Q: The target is a phosphoribosyltransferase domain-containing protein from Bacillales.

Target sequence: MSYLNEGNGIHYLCNYIPYRLQSGEVNPRFDRKSGLILDVKSDEIKGINYFLPLLDELIPDGVAIAVVPSHNPQKTDGGLYRLARNLASQNNRIDATSCLIRKYMIDKLANGGNRQIEVHMRSIGITNSQLVKNQKVIVLDDVTTTGNSLLACQKILLSAGASKVKLIALGQTEGY

Starting minibinder: MARISEALLDRALPESFDGFDTDELVGLVGHYAPENDIDDEAAVDALIDAIRKLRPKYSDATLEEFREAVRAELAQ

Predicted structure:
Amino acid sequence: MSYLNEGNGIHYLCNYIPYRLQSGEVNPRFDRKSGLILDVKSDEIKGINYFLPLLDELIPDGVAIAVVPSHNPQKTDGGLYRLARNLASQNNRIDATSCLIRKYMIDKLANGGNRQIEVHMRSIGITNSQLVKNQKVIVLDDVTTTGNSLLACQKILLSAGASKVKLIALGQTEGY
Amino acid sequence: MARISEALLDRALPESFDGFDTDELVGLVGHYAPENDIDDEAAVDALIDAIRKLRPKYSDATLEEFREAVRAELAQ
């Protein structure tokens, strides 16, 4: 049975544990699940096959499945999308993976950018909103830190008429 | 300077590498080194150090440009 943790209204399956500490030392707590999250991010079947049954158990039948868009508008496929589409293809769910789009490139957080929810609110748009109107929606992300991209997606989907929006990341980066 | 297999370099720098920050790329090295039977800690550390040094300088690079920069760094 999978445990679902929660912080700031965001559910996550495990901690993402970085391989190195800020000191530069190897993090002795780096684990297989952190690597499997990276496998999803790399579109590797090992990661997708690990997380798919765990999420399928937790996600109700009949809900819509959406995805947090990349910081790069041109990146509209990959392992997170494959995982989400596989989930959406079962149990009478709705594939809403096309609904949240990145309208323009934003800076990666590694360079001190884009932590504010307002950056995500402005840069994320919606298409095919008929897929989420009056629906319960699950929004998926692979690794979350502040959760601001997920929270922005929630606000956008509610404004588009979703009846409820739940937020799930595969991992929350430890130390946030 | 220790040498790293091309298999590990290719796994640690995937086609989607621009979506990974520096610490995530380092995580790929740590994740895949055992899978590629690389247990030489010095070689793994050298690869990690090269990625950490070069990633900020090569933010606009193509994947192949970044791979070549890493190879050059490891050859020194």

A: Every structure and change in binding described here comes from computation, with nothing measured.

Q: The binder's Phe20, in a loop, rests against the target's Leu38, Lys41 and Ser42. Does Phe20Gln reduce binding?

A: Yes, it is predicted to, and the variant has no reliable placement on the target. Polar glutamine probably cannot replace the ring's broad nonpolar contact. The starting design stays.

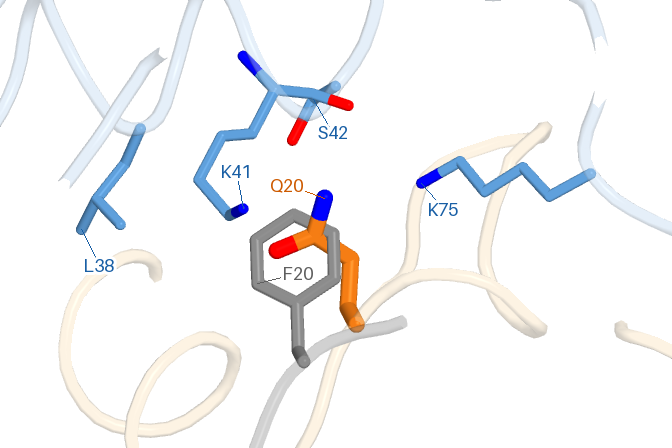
Phe20Gln near the target's Leu38, Lys41 and Ser42, with the old side chain gray, the new one orange and target residues blue. Dashes in these pictures mark polar contacts in a single prediction; the text counts only contacts that most of the models share.

Q: Glu24, in the binder's second helix, lies against the target's Leu38 and Lys41. Would Glu24Arg be preferred over the best design so far?

A: No, the starting design is predicted to bind far better, and the variant's position is uncertain. Arginine likely puts an unwelcome positive charge beside the target's Lys41.

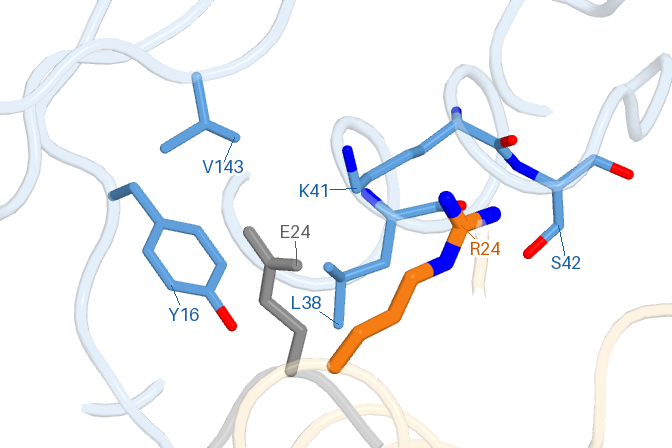
Glu24Arg laid onto the earlier pose, near the target's Leu38 and Lys41.

Q: Besides Glu24, the binder has Arg11 in its first helix, salt-bridged to the target's Glu44, and Val26 in its second, against the target's Tyr19 and Arg20. How would binding shift with Arg11Phe + Glu24Lys + Val26Thr?

A: It would likely weaken greatly, with no dependable complex modelled. A positive charge at binder position 24 is again suspect, but removing the salt bridge or making position 26 polar could also contribute.

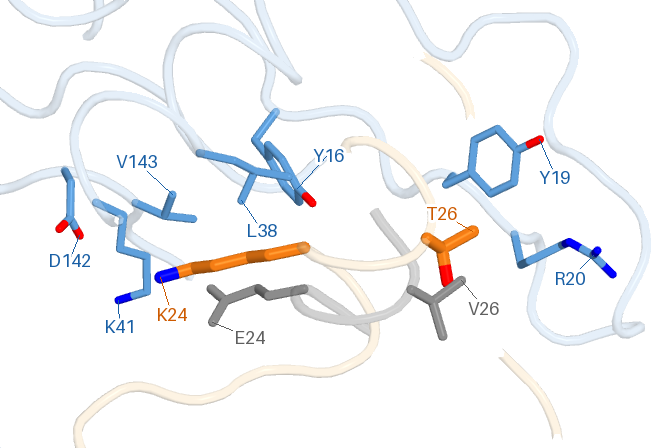
Glu24Lys and Val26Thr laid onto the earlier pose, near the target's Tyr19, Arg20, Leu38 and Lys41.

Q: Arg52, in the binder's third helix, touches the target's Arg20, bringing like charges together. What's the verdict on Arg52Thr?

A: Favourable: predicted binding improves. Threonine makes no lasting contact here, so the gain probably comes from relieving repulsion. This becomes the best design so far.

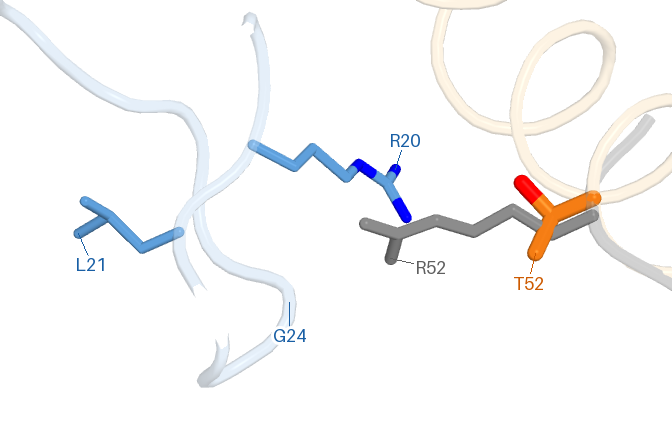
Arg52Thr near the target's Arg20 and Leu21.

Q: Ala2, in the binder's opening loop, has no regular contact with the target. Is the interaction likely to be reinforced by Ala2Pro?

A: No, it is likely left about as it is. Proline also stays clear of the target. The binder's Glu24 picks up contact with the target's Tyr16, to no evident benefit, and the swap is not kept.

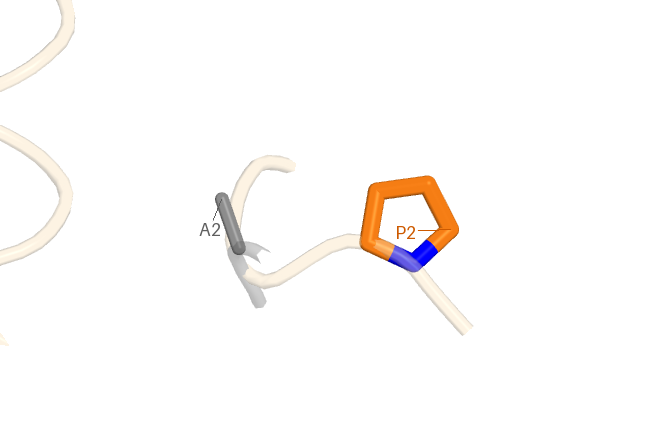
Ala2Pro, with no target residue close enough to draw.

Q: The binder's loop residue Glu15 just grazes the target's Lys75. Does Glu15Ser reduce binding?

A: No, predicted binding roughly holds. Serine grazes the same lysine, suggesting that the charge contributes little at this distance. Glu15 stays.

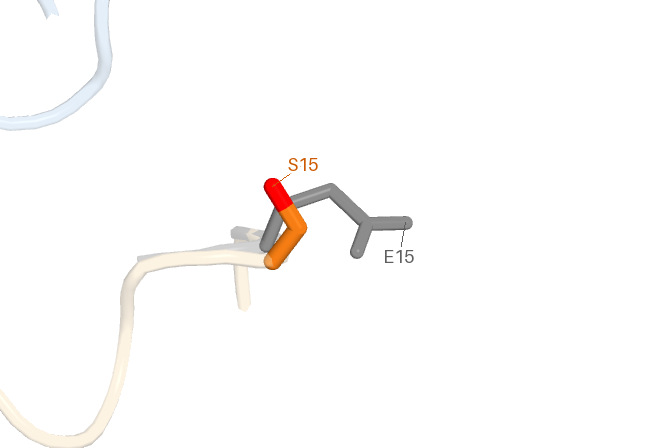
Glu15Ser, with no target residue close enough to draw.

Q: Pro34 sits in the binder's second helix without consistently touching the target. Would Pro34Ala be preferred over the best design so far?

A: Yes, it is predicted to bind better and is carried forward. Alanine makes no direct contact, but the binder's Asp23 now meets the target's Tyr19, and its Glu35 gains contact and a salt bridge with the target's Arg32. Meanwhile, the binder's Arg11 loses its salt bridge to the target's Glu44, and its Ser16 and Tyr32 lose hydrogen bonds to the target's Lys41 backbone and Asp39, respectively. Alanine suits a helix better than proline and may let this one settle differently.

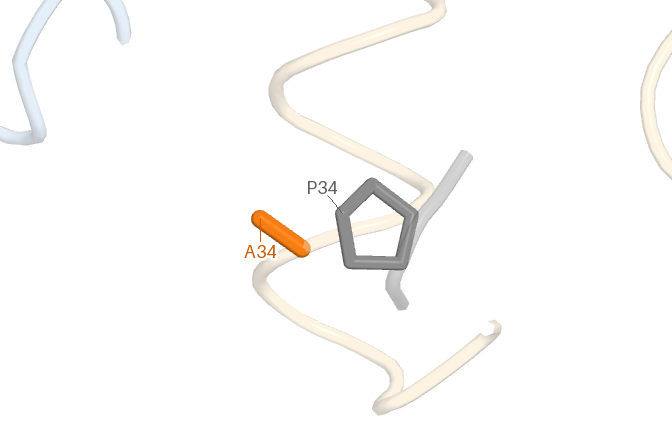
Pro34Ala, with no target residue close enough to draw.

Q: The binder's Thr52 now brushes the target's Arg20. How would binding shift with Thr52Arg?

A: It would likely weaken sharply. The two arginines are neighbours again, and the binder's Asp23 loses contact with the target's Tyr19. This reversal supports repulsion as the explanation from round four, and Thr52 stays.

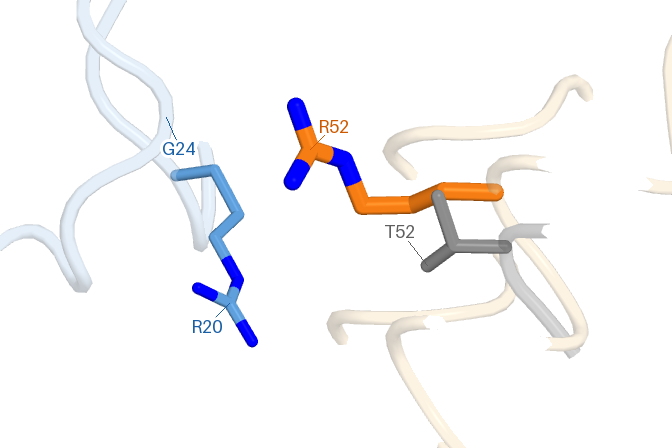
Thr52Arg near the target's Arg20.

Q: Leu28, in the binder's second helix, nestles against the target's Leu38. What's the verdict on Leu28Phe?

A: Unfavourable, with weaker predicted binding. The ring touches the target's Leu38 and also reaches Ser42, but the binder's Asp23 loses its contacts with the target's Pro18 and Tyr19, including a backbone hydrogen bond. The extra bulk may nudge the helix out of place.

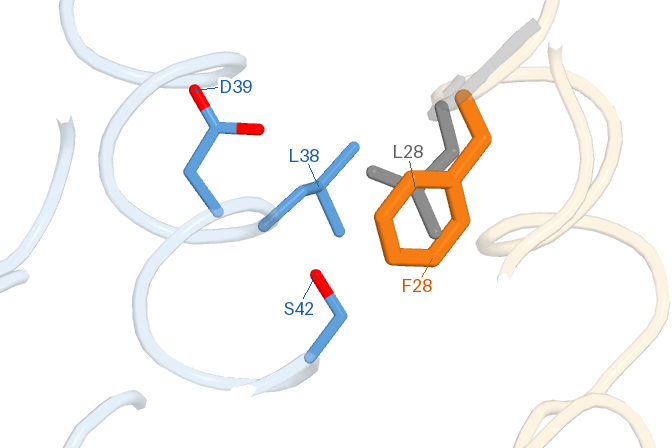
Leu28Phe near the target's Leu38, Asp39 and Ser42.

Q: The binder's loop residue Pro14 leans on the target's Ser42. Is the interaction likely to be reinforced by Pro14Leu?

A: No, it is likely undermined. Leucine does not keep that contact. The binder's Asp18 gains contact with the target's Asn72, but its Glu24 loses a salt bridge to the target's Lys108, and its Glu35 no longer nestles against the target's Arg32. Proline's rigidity may hold the loop in a useful shape.

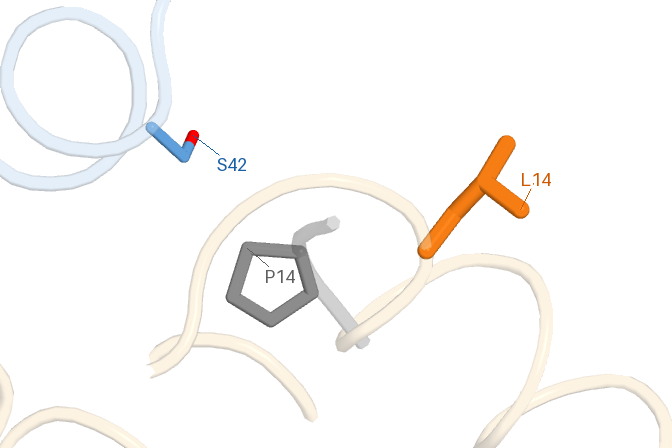
Pro14Leu near the target's Ser42.

Q: The binder's Ala2 and Phe17, in loops, and Ala42, in the third helix, all lack regular target contacts. Does Ala2Pro + Phe17Ile + Ala42Glu reduce binding?

A: No, it is predicted to increase it, and all three swaps are kept. None of the new residues engages the target, so contacts do not explain the gain. Ala2Pro alone was neutral in an earlier design, but the other two are never tried separately, so no single swap can take credit.

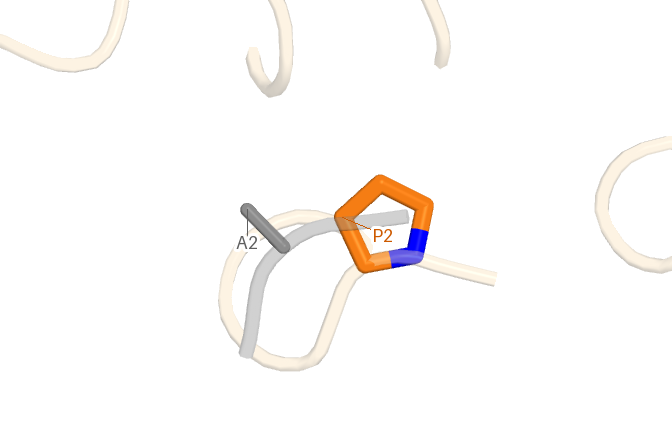
Ala2Pro, with no target residue close enough to draw.

Q: In the binder's second helix, Asp23 touches the target's Pro18 and Tyr19 and hydrogen-bonds to the backbone of Tyr19 and Arg20. The binder's Glu24 touches the target's Leu38 and salt-bridges to Lys41, while its third-helix Asp49 salt-bridges to the target's Arg20. Would Asp23Tyr + Glu24Asp + Asp49Asn be preferred over the best design so far?

A: No, the best design so far is predicted to bind far better, and the variant cannot be placed with confidence. Tyrosine may be too bulky for the backbone bonds, aspartate shortens the reach toward the target's Lys41, and asparagine removes a charge. Any of these could matter.

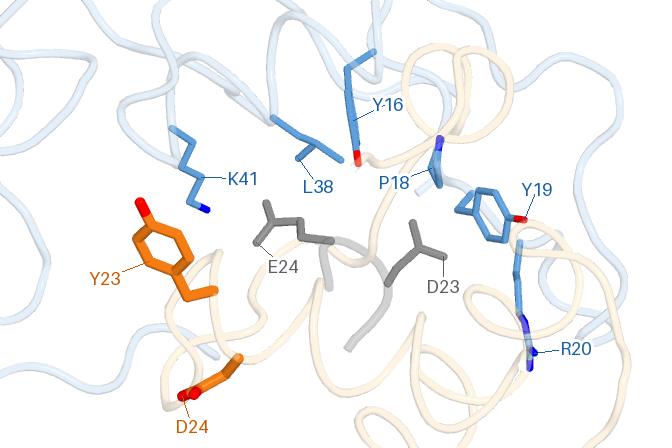
Asp23Tyr and Glu24Asp laid onto the earlier pose, near the target's Pro18, Tyr19, Arg20 and Lys41.

Q: Along with Asp23 and Leu28, the binder's second helix carries His31, which touches the target's Phe30 and Gly35 and hydrogen-bonds to Asp39. How would binding shift with Asp23Asn + Leu28Lys + His31Glu?

A: It would likely weaken severely, and no trustworthy arrangement emerges. Lysine brings charge to the target's nonpolar Leu38, glutamate could repel its Asp39, and asparagine may accept backbone hydrogen bonds less well. Their effects cannot be separated.

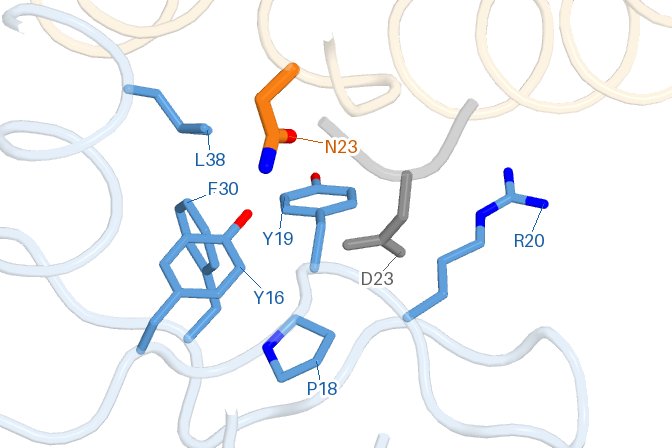
Asp23Asn laid onto the earlier pose, near the target's Pro18, Tyr19 and Arg20.

Q: The binder's Phe20 now lies against the target's Lys41 and Ser42. What's the verdict on Phe20Gly?

A: Strongly unfavourable for predicted binding, with the binder's placement in doubt. Glycine removes the ring and probably loosens the loop. Together with the glutamine result, this suggests a need for nonpolar bulk here.

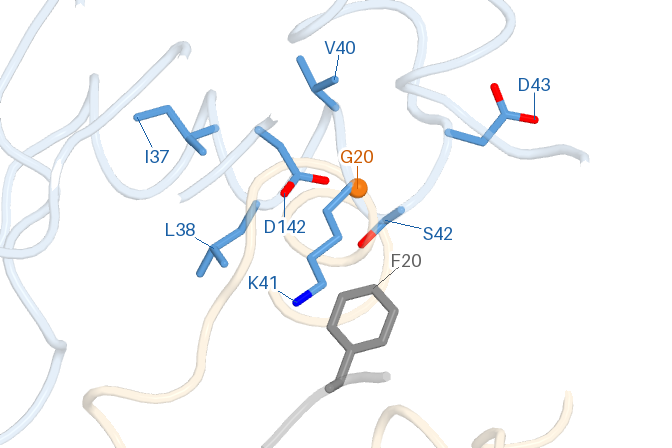
Phe20Gly laid onto the earlier pose, near the target's Leu38, Lys41 and Ser42.

Q: Gly27, in the binder's second helix, skims the target's Tyr19, Phe30 and Leu38. Is the interaction likely to be reinforced by Gly27Leu?

A: No, it is likely badly undermined. Leucine presses against those residues and the target's Tyr16 and Ser34, while the binder's Asp45 gains a salt bridge and its Ile48 a contact with the target's Arg20. Yet the binder's Asp23 loses its hold on the target's Tyr19 and its bonds to the Tyr19 and Arg20 backbone. Leucine probably acts as a wedge where glycine allows a close approach.

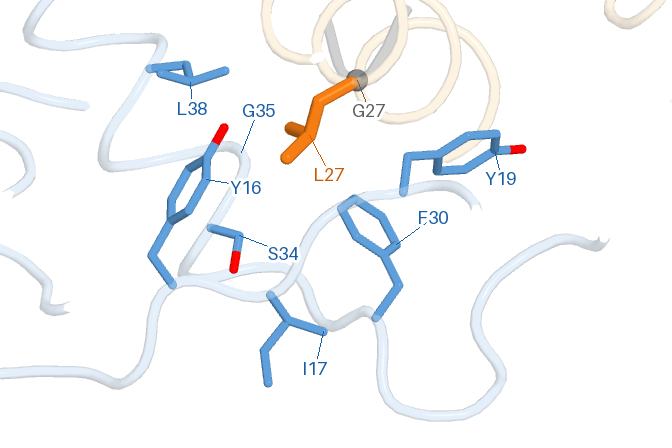
Gly27Leu near the target's Tyr16, Tyr19, Phe30, Ser34 and Leu38.

Q: One helical turn along, the binder's Gly30 lightly touches the target's Tyr19. Does Gly30Ala reduce binding?

A: Yes, the predicted drop is large, and the complex becomes uncertain. Although alanine usually stabilises helices, even a methyl group may be too much beside that tyrosine.

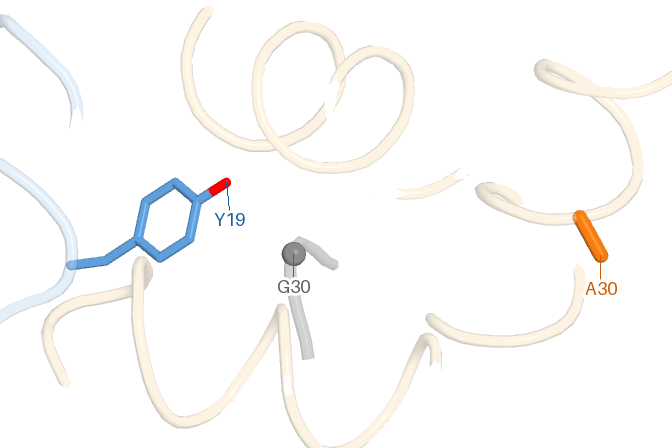
Gly30Ala laid onto the earlier pose, near the target's Tyr19.

Q: The binder's Glu24 salt-bridges to the target's Lys41, its second-helix Glu35 to the target's Arg32 and Lys46, and its Asp49 to the target's Arg20. Would Glu24Gln + Glu35Asp + Asp49Ala be preferred over the best design so far?

A: No, it is predicted to bind far worse. Glutamine touches the target's Leu38 and Lys41 without a salt bridge, and alanine lets go of Arg20. Aspartate keeps the bridges to the target's Arg32 and Lys46 but sits near its like-charged Asp39. Poorer charge pairing is a plausible cause, though no swap is isolated.

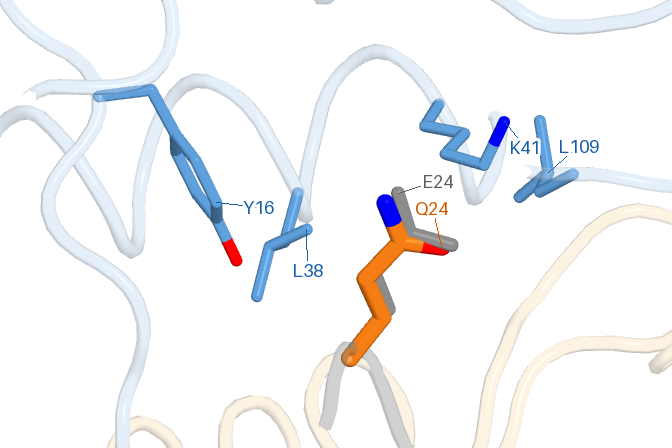
Glu24Gln near the target's Tyr16, Leu38 and Lys41.

Q: Which design is best overall?

A: The one from round eleven, carrying Ala2Pro + Phe17Ile + Pro34Ala + Ala42Glu + Arg52Thr. It is predicted to bind far better than the start, with a confidently modelled interface in which its Thr52 hydrogen-bonds to the target's Arg20.

Final sequence: MPRISEALLDRALPESIDGFDTDELVGLVGHYAAENDIDDEEAVDALIDAITKLRPKYSDATLEEFREAVRAELAQ

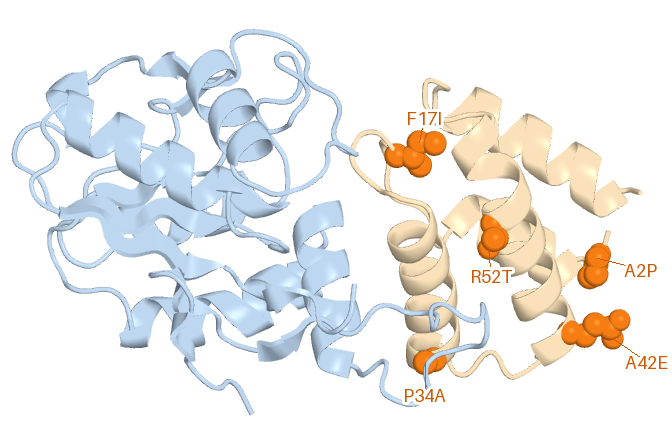
The whole final complex, with the target pale blue, the binder pale orange and side chains that differ from the start as orange spheres.

Q: What does this target want from a binder?

A: The predictions favor a close-fitting second helix with acidic side chains facing the target's positive ones. The binder's Glu24 pairs with the target's Lys41, its Glu35 with Arg32 and Lys46, and its Asp49 with Arg20. The binder's Asp23 bonds to the target's Tyr19 and Arg20 backbone, and its His31 to the target's Asp39. Of these, only Glu24 is changed alone, so the evidence for the rest is less direct.

Nonpolar contacts appear to need the right size: the binder's Phe20 ring against the target's Lys41 and Ser42, its Pro14 against Ser42, and its Leu28 against Leu38. The binder's Val26 and Ile48 also meet the target's Tyr19. Small, neutral threonine is favored over arginine at binder position 52, and alanine over proline at 34.

The predictions argue against positive charge at binder positions 24 and 52, losing the ring at 20, enlarging Leu28, and replacing the glycines at 27 and 30. Added contact seems a poor trade when it displaces the binder's Asp23.